# Side-chain replacements in a nanobody directed at a glutaredoxin domain

The target was a glutaredoxin domain-containing protein from Bacillaceae.

Target sequence: MSTSIIVYTQQSCSHCHRQMEWMNKKHIPFEERDISNEDCRNEFLDLEGKGTPLTLLKSKNTNEIITGFNEKMLAKRLLLD

Starting nanobody, numbered sequentially along the chain: EVQLLESGGGLVQPGGSLRLSCAASGRTDSIDSNAWFRQAPGKERELVSEIDPEGDTKYADSVKGRFTISRDNSKNTLYLQMNSLKPEDTAVYYCNAVVPDEILFLFYWGQGTLVTVSS

Here is the predicted structure of the unmutated complex.
């Protein structure tokens, strides 16, 4: 399974910090992109992001977006074999 | 829900001034931070200025010393004082509010107000 995971975040966002801690504890590799950076912010806006955290699941044929720290949906998408 | 309504845009000569207002309604006590963005034709939307919950401000380099963001919480209104305007400041200006929710920090946007700087 060749899926990359990007999490768009803000430093002041408590839900972002909780999600990253949860992913680290579950050993889920991801790349953080802080939207205080202009390029990361433009990416977030181009995805029509409604808020942070925004999780982008990239595979060869699909992009899937999970909005917010929705632990149930994240577990379903990221931990199922 | 939060609704944002910008006003104060218009046509102005180079070197002139405008004051933009953004009236917030709805769950305004929930707003964490505010910002002004702008988008010139054919360009990406860019951050102009922001104000955090503590009242600390940040500015894009292109506007420092000329623009001032402020917020009047008693009126639920965000302001952008724009001085020494240049043709390069021509853009649609958007008000932004960030609101914490159960699982995310939500972004709300106004409809935009057009600022045109030309002689």

All structures and outcomes described here were computed, and none rests on a measured affinity.

## 1. Ile103Val

For Ile103Val, the predicted outcome was a loss of affinity. In the binder's CDR3 loop, Ile103 packed against target Gly68 and Phe69 and formed a main-chain hydrogen bond with Phe69. Valine kept these contacts, although binder framework residue Glu44 lost its hydrogen bond to target Asn42. The shorter side chain may have filled the site less well. The starting design remained the template, the best design so far.

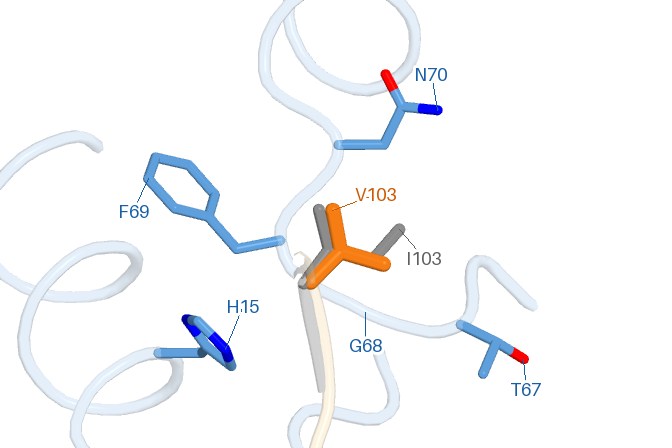
Ile103Val near target Gly68 and Phe69, with the old side chain in gray, the new one in orange and target residues in blue. Dashes in these pictures mark polar contacts in a single prediction; the text follows the consensus of the predictions, so the two can differ.

## 2. Asp101Thr/Ile103Asp

Modelled against the target, Asp101Thr/Ile103Asp showed a loss in affinity. Thr101, also in CDR3, preserved the backbone hydrogen bond to target His15. Asp103 kept its contacts with target Phe69 but no longer packed against Gly68, while binder Leu106 gained contact with target Lys50. A charge beside an aromatic ring may have been costly, but the replacements were not separated. Neither was kept.

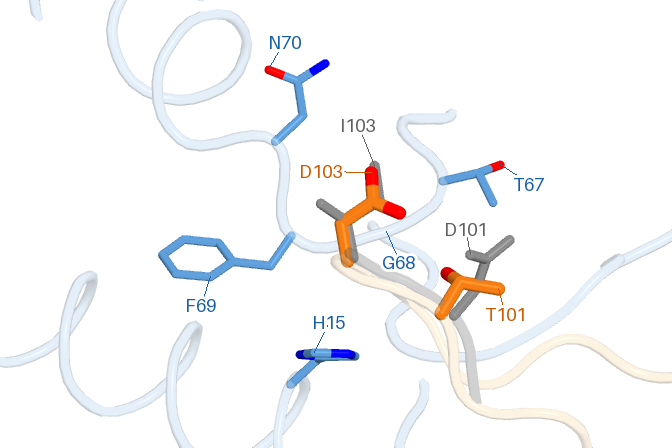
Asp101Thr/Ile103Asp with target His15, Gly68 and Phe69.

## 3. Asp101Ala/Phe107Gln

There was reason to expect that Asp101Ala/Phe107Gln made binding much weaker. In the template, CDR3 residue Phe107 lay against target Gln10, Ile35, Phe44 and Gly51, with a main-chain hydrogen bond to Lys50. The variant could not be placed reliably on the target and was discarded. Removing an aromatic ring from this partly hydrophobic site was a plausible cause, though Ala101 may have contributed.

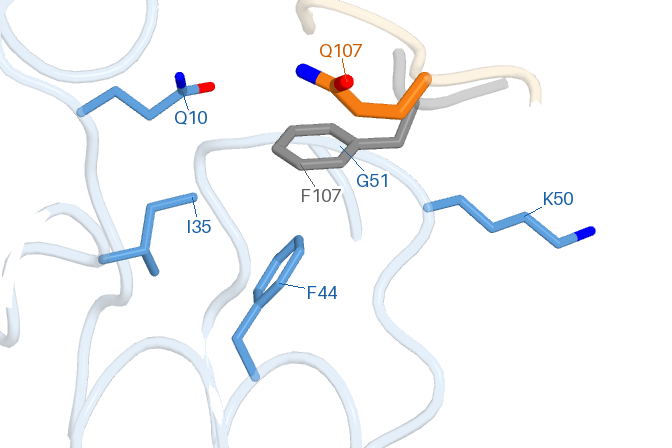
Phe107Gln with target Gln10, Ile35 and Phe44.

## 4. Leu106Ala

Leu106Ala was predicted to bind more strongly than the template. Both leucine and alanine at this CDR3 position only grazed target Lys50 and Gly51, but neighbouring binder Leu104 now packed against target Thr67. Trimming a little-used side chain may have let the loop settle closer. This variant became the template.

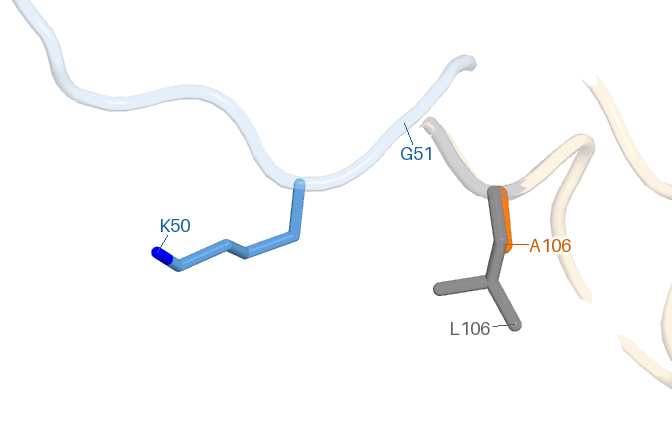
Leu106Ala with target Lys50 and Gly51.

## 5. Phe105Gln

Phe105Gln was evaluated for its effect on binding, and the prediction was unfavorable. Phe105, in CDR3, rested against target Cys13 and His15. Glutamine retained the Cys13 contact and a main-chain hydrogen bond to target Thr52 but lost His15, and binder framework Leu47 no longer packed against target Arg41. A flexible amide was probably a poor substitute for a flat ring beside the histidine. Phenylalanine was retained.

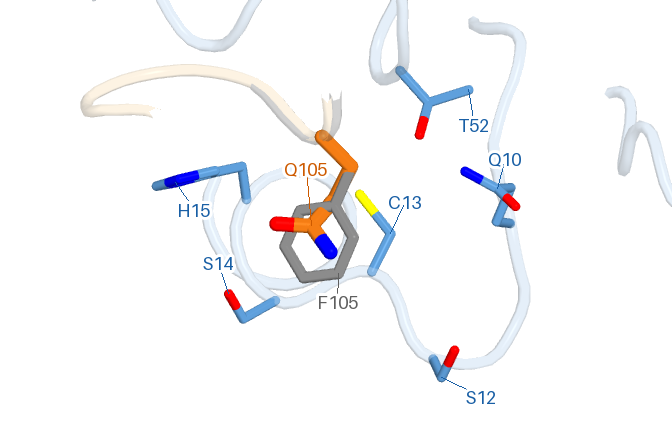
Phe105Gln with target Cys13, His15 and Thr52.

## 6. Asp101Leu

The Asp101Leu change seemed to do little to predicted affinity. The hydrogen bond to target His15 came from the backbone and survived the exchange of an acid for a hydrocarbon, suggesting that the side chain mattered little. Binder Leu104 lost its contact with target Thr67 at no evident cost. The template was unchanged.

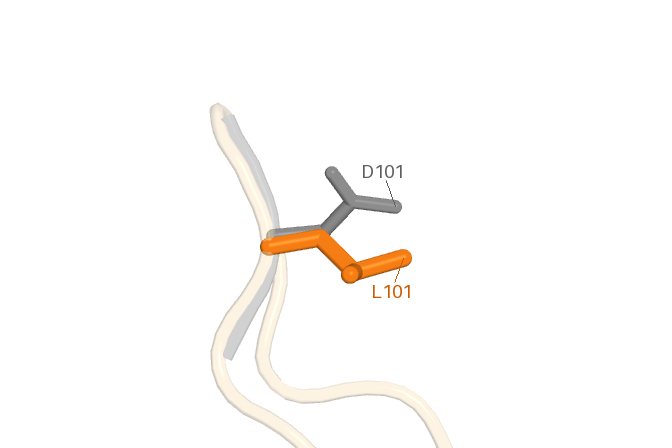
Asp101Leu, with no target residue close enough to be drawn.

## 7. Leu104His/Phe105Leu

For Leu104His/Phe105Leu, the predicted outcome was a large loss of affinity. In the template, Leu104 lay across target Gly51, Thr52, Thr67 and Gly68, and Phe105 covered Cys13 and His15. The variant gave no dependable model of the complex and was dropped. Either the more polar side chain at 104 or the missing ring at 105 could have been responsible, or both.

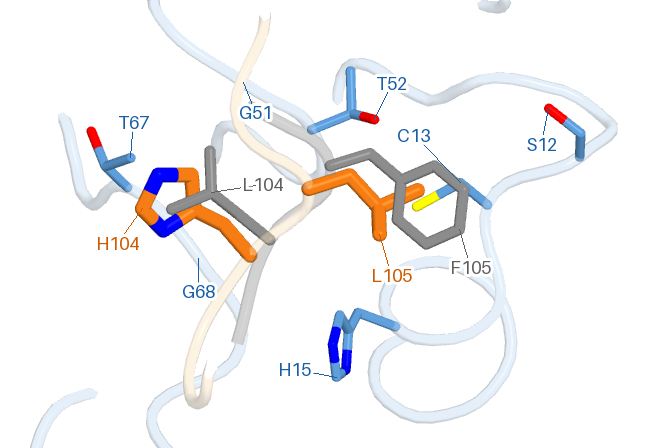
Leu104His/Phe105Leu with target Cys13, His15, Gly51 and Thr67.

## 8. Val98Asn/Ile103Thr

Modelled against the target, Val98Asn/Ile103Thr showed a large loss in affinity. At the base of CDR3, Val98 had scarcely reached target Gln10, whereas asparagine formed a hydrogen bond to it. Thr103 kept its packing on target Gly68 and its main-chain bond to Phe69, but gave up the packing against Phe69 and Asn70 that isoleucine made in this template. That loss may have outweighed the new bond, although Asn98 could itself have been harmful. Neither replacement was adopted.

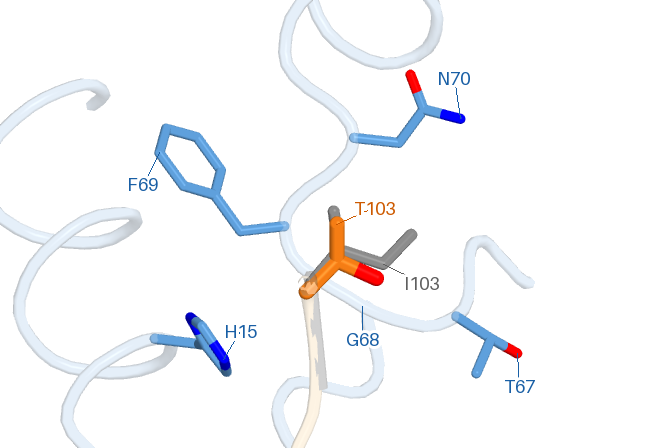
Ile103Thr with target Gly68, Phe69 and Asn70.

## 9. Glu102Asp

Glu102Asp was expected to make binding neither stronger nor weaker. Both acids at this CDR3 position formed a backbone hydrogen bond to target His15, an interaction unlikely to depend on side-chain length. The template kept glutamate.

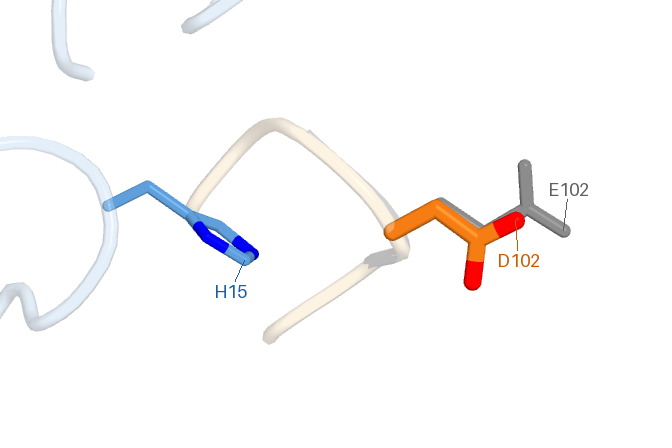
Glu102Asp with target His15.

## 10. Phe105Trp

Phe105Trp left the binder about as potent as the template in the predictions. Tryptophan preserved the contacts with target Cys13, His15 and Thr52, and added packing against Ser12 and a hydrogen bond to Ser14. The site evidently accommodated a larger aromatic ring, but the extra contacts brought no clear benefit, and the replacement was not carried forward.

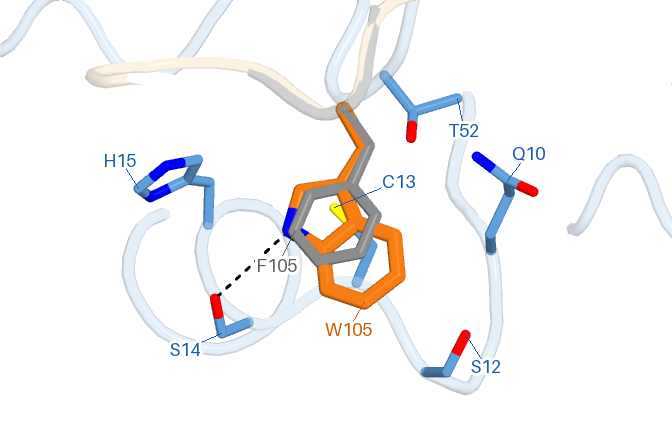
Phe105Trp with target Ser12, Cys13, Ser14 and His15.

## 11. Leu104Met/Phe107Trp

Leu104Met/Phe107Trp was evaluated next, and the predicted effect on binding was strongly favorable. Trp107 kept the packing against target Gln10, Ile35 and Phe44 and the main-chain bond to Lys50. It exchanged contact with Gly51 for Leu45 and gained a hydrogen bond to Gln10. Met104 still lay against target Gly51 and Thr67, but not Thr52 or Gly68. Binder framework Glu46 came near the like-charged target Glu38.

An indole offers both a broad nonpolar face and a hydrogen-bond donor, which plausibly suited this site, although its share of the gain could not be separated from that of methionine. Both replacements entered the template.

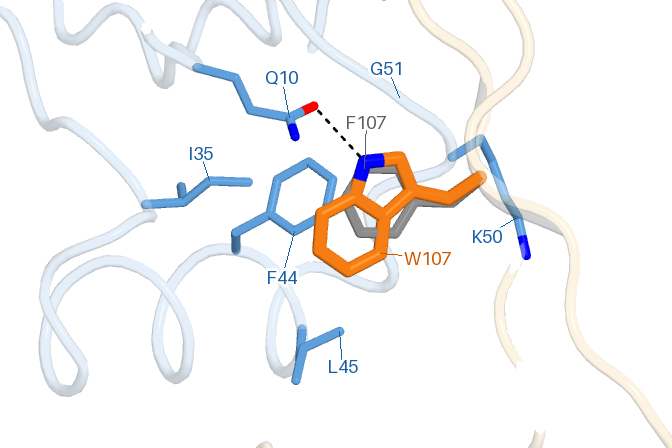
Phe107Trp with target Gln10, Ile35, Phe44 and Leu45.

## 12. Trp107Gln

The Trp107Gln change seemed to hurt predicted affinity greatly. Glutamine still hydrogen-bonded to target Gln10 and Lys50 and packed against Phe44 and Lys50, but the packing against Gln10, Ile35 and Leu45 disappeared. Elsewhere, binder Leu47 lost contact with target Arg41, and binder Glu44 moved away from the like-charged target Asp46. Because the hydrogen bonds at 107 survived, the loss pointed to the importance of the ring's nonpolar bulk, in keeping with step 3. Tryptophan stayed.

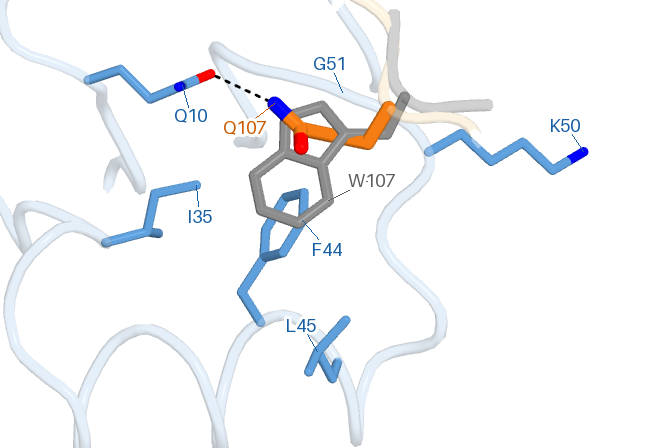
Trp107Gln with target Gln10, Ile35, Phe44 and Leu45.

## 13. Glu102Pro

For Glu102Pro, the predicted outcome was a loss of affinity. In this template Glu102 only brushed target His15 and Arg18, whereas proline made a backbone hydrogen bond to His15, so the contacts did not explain the result. Proline may have constrained the loop, or the negative charge, which aspartate had preserved, may have been useful. The replacement was rejected.

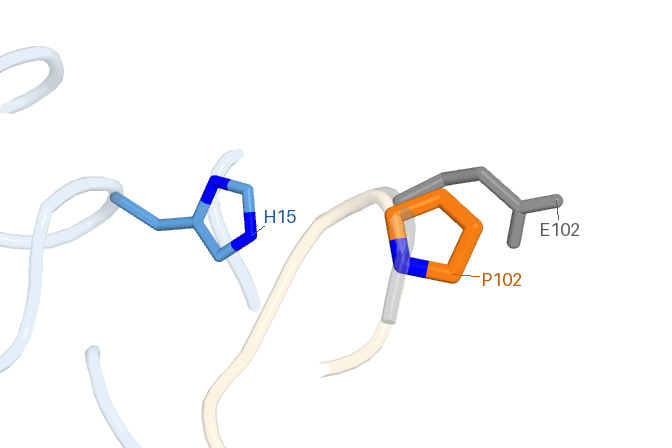
Glu102Pro with target His15.

## 14. Asp101Leu

Modelled on the newer template, Asp101Leu again showed essentially no change in affinity. The backbone bond to target His15 persisted. Binder Ile103 gained contact with target Asn70, while binder Glu44 lost its hydrogen bond to target Asn42 and binder Met104 its packing on target Thr67. These peripheral contacts could apparently shift without much consequence. Aspartate was retained.

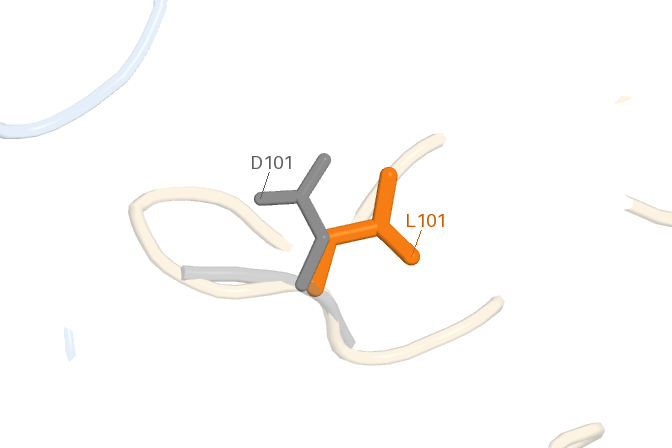
Asp101Leu, with no target residue near enough to be shown.

## 15. Pro100Asp

Pro100Asp was expected to leave binding about as strong as before. Pro100, in CDR3, had no consistent contact with the target, while aspartate formed a hydrogen bond to target His15. An exposed bond competes with water, which may explain why it added little. The template was unchanged.

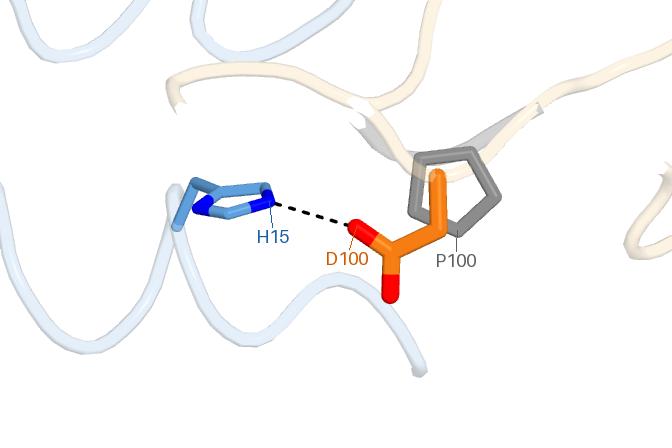
Pro100Asp with target His15.

## 16. Pro100Asp/Ile103Asn

Pro100Asp/Ile103Asn was predicted to be about as potent as the template. Asp100 again bonded to target His15, and Asn103 reproduced isoleucine's packing against target Gly68 and Phe69 and its main-chain bond to Phe69. Binder Trp107 lost contact with target Leu45. Since Pro100Asp alone was neutral, position 103 appeared to tolerate an uncharged polar side chain, at least in this background. The pair was not adopted.

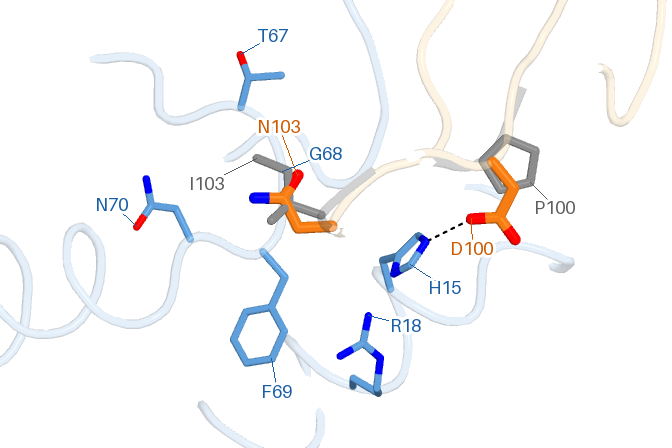
Pro100Asp/Ile103Asn with target His15, Gly68 and Phe69.

## The final design and what the target favored

The best design was the template from step 11, carrying Leu104Met/Leu106Ala/Phe107Trp. Its interface was modelled with confidence, and its predicted binding was far stronger than that of the starting nanobody.

Final sequence: EVQLLESGGGLVQPGGSLRLSCAASGRTDSIDSNAWFRQAPGKERELVSEIDPEGDTKYADSVKGRFTISRDNSKNTLYLQMNSLKPEDTAVYYCNAVVPDEIMFAWYWGQGTLVTVSS

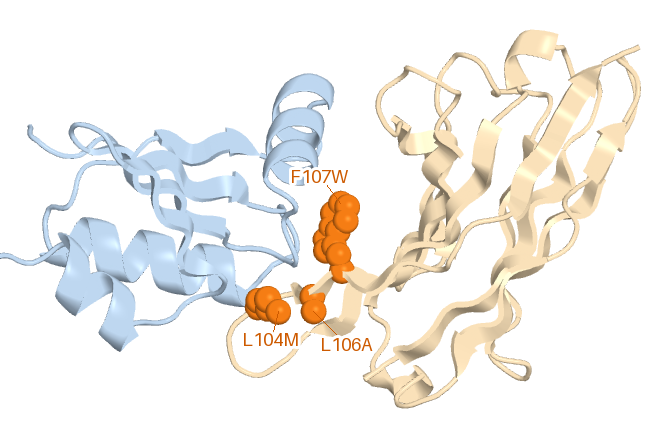
The whole final complex, with the target in pale blue, the binder in pale orange and the side chains that differ from the start as orange spheres.

CDR3 carried most of the interface, with main-chain hydrogen bonds from binder positions 101, 103, 105 and 107 to target His15, Phe69, Thr52 and Lys50, respectively. In the binder framework, which was never varied, Phe37 and Leu47 packed against target Arg41, Glu44 against Asn42, and Trp109 against Leu45.

The predictions favored a large aromatic residue at 107, against target Gln10, Ile35, Phe44 and Leu45, and did best with tryptophan there alongside methionine at 104. They also favored an aromatic ring at 105 over target Cys13 and His15, and a small side chain at 106. At 103, isoleucine was never bettered, although asparagine was tolerated. Positions 100 and 101 accepted quite different side chains, and 102 accepted either acid.

The predictions argued against glutamine at 105 or 107, valine at 103 and proline at 102. Aspartate or threonine at 103, histidine at 104 and leucine at 105 were suspect, but were tested only in pairs. Throughout, an added hydrogen bond was no guarantee of stronger predicted binding, whereas every variant that removed an aromatic ring at 105 or 107 fared worse.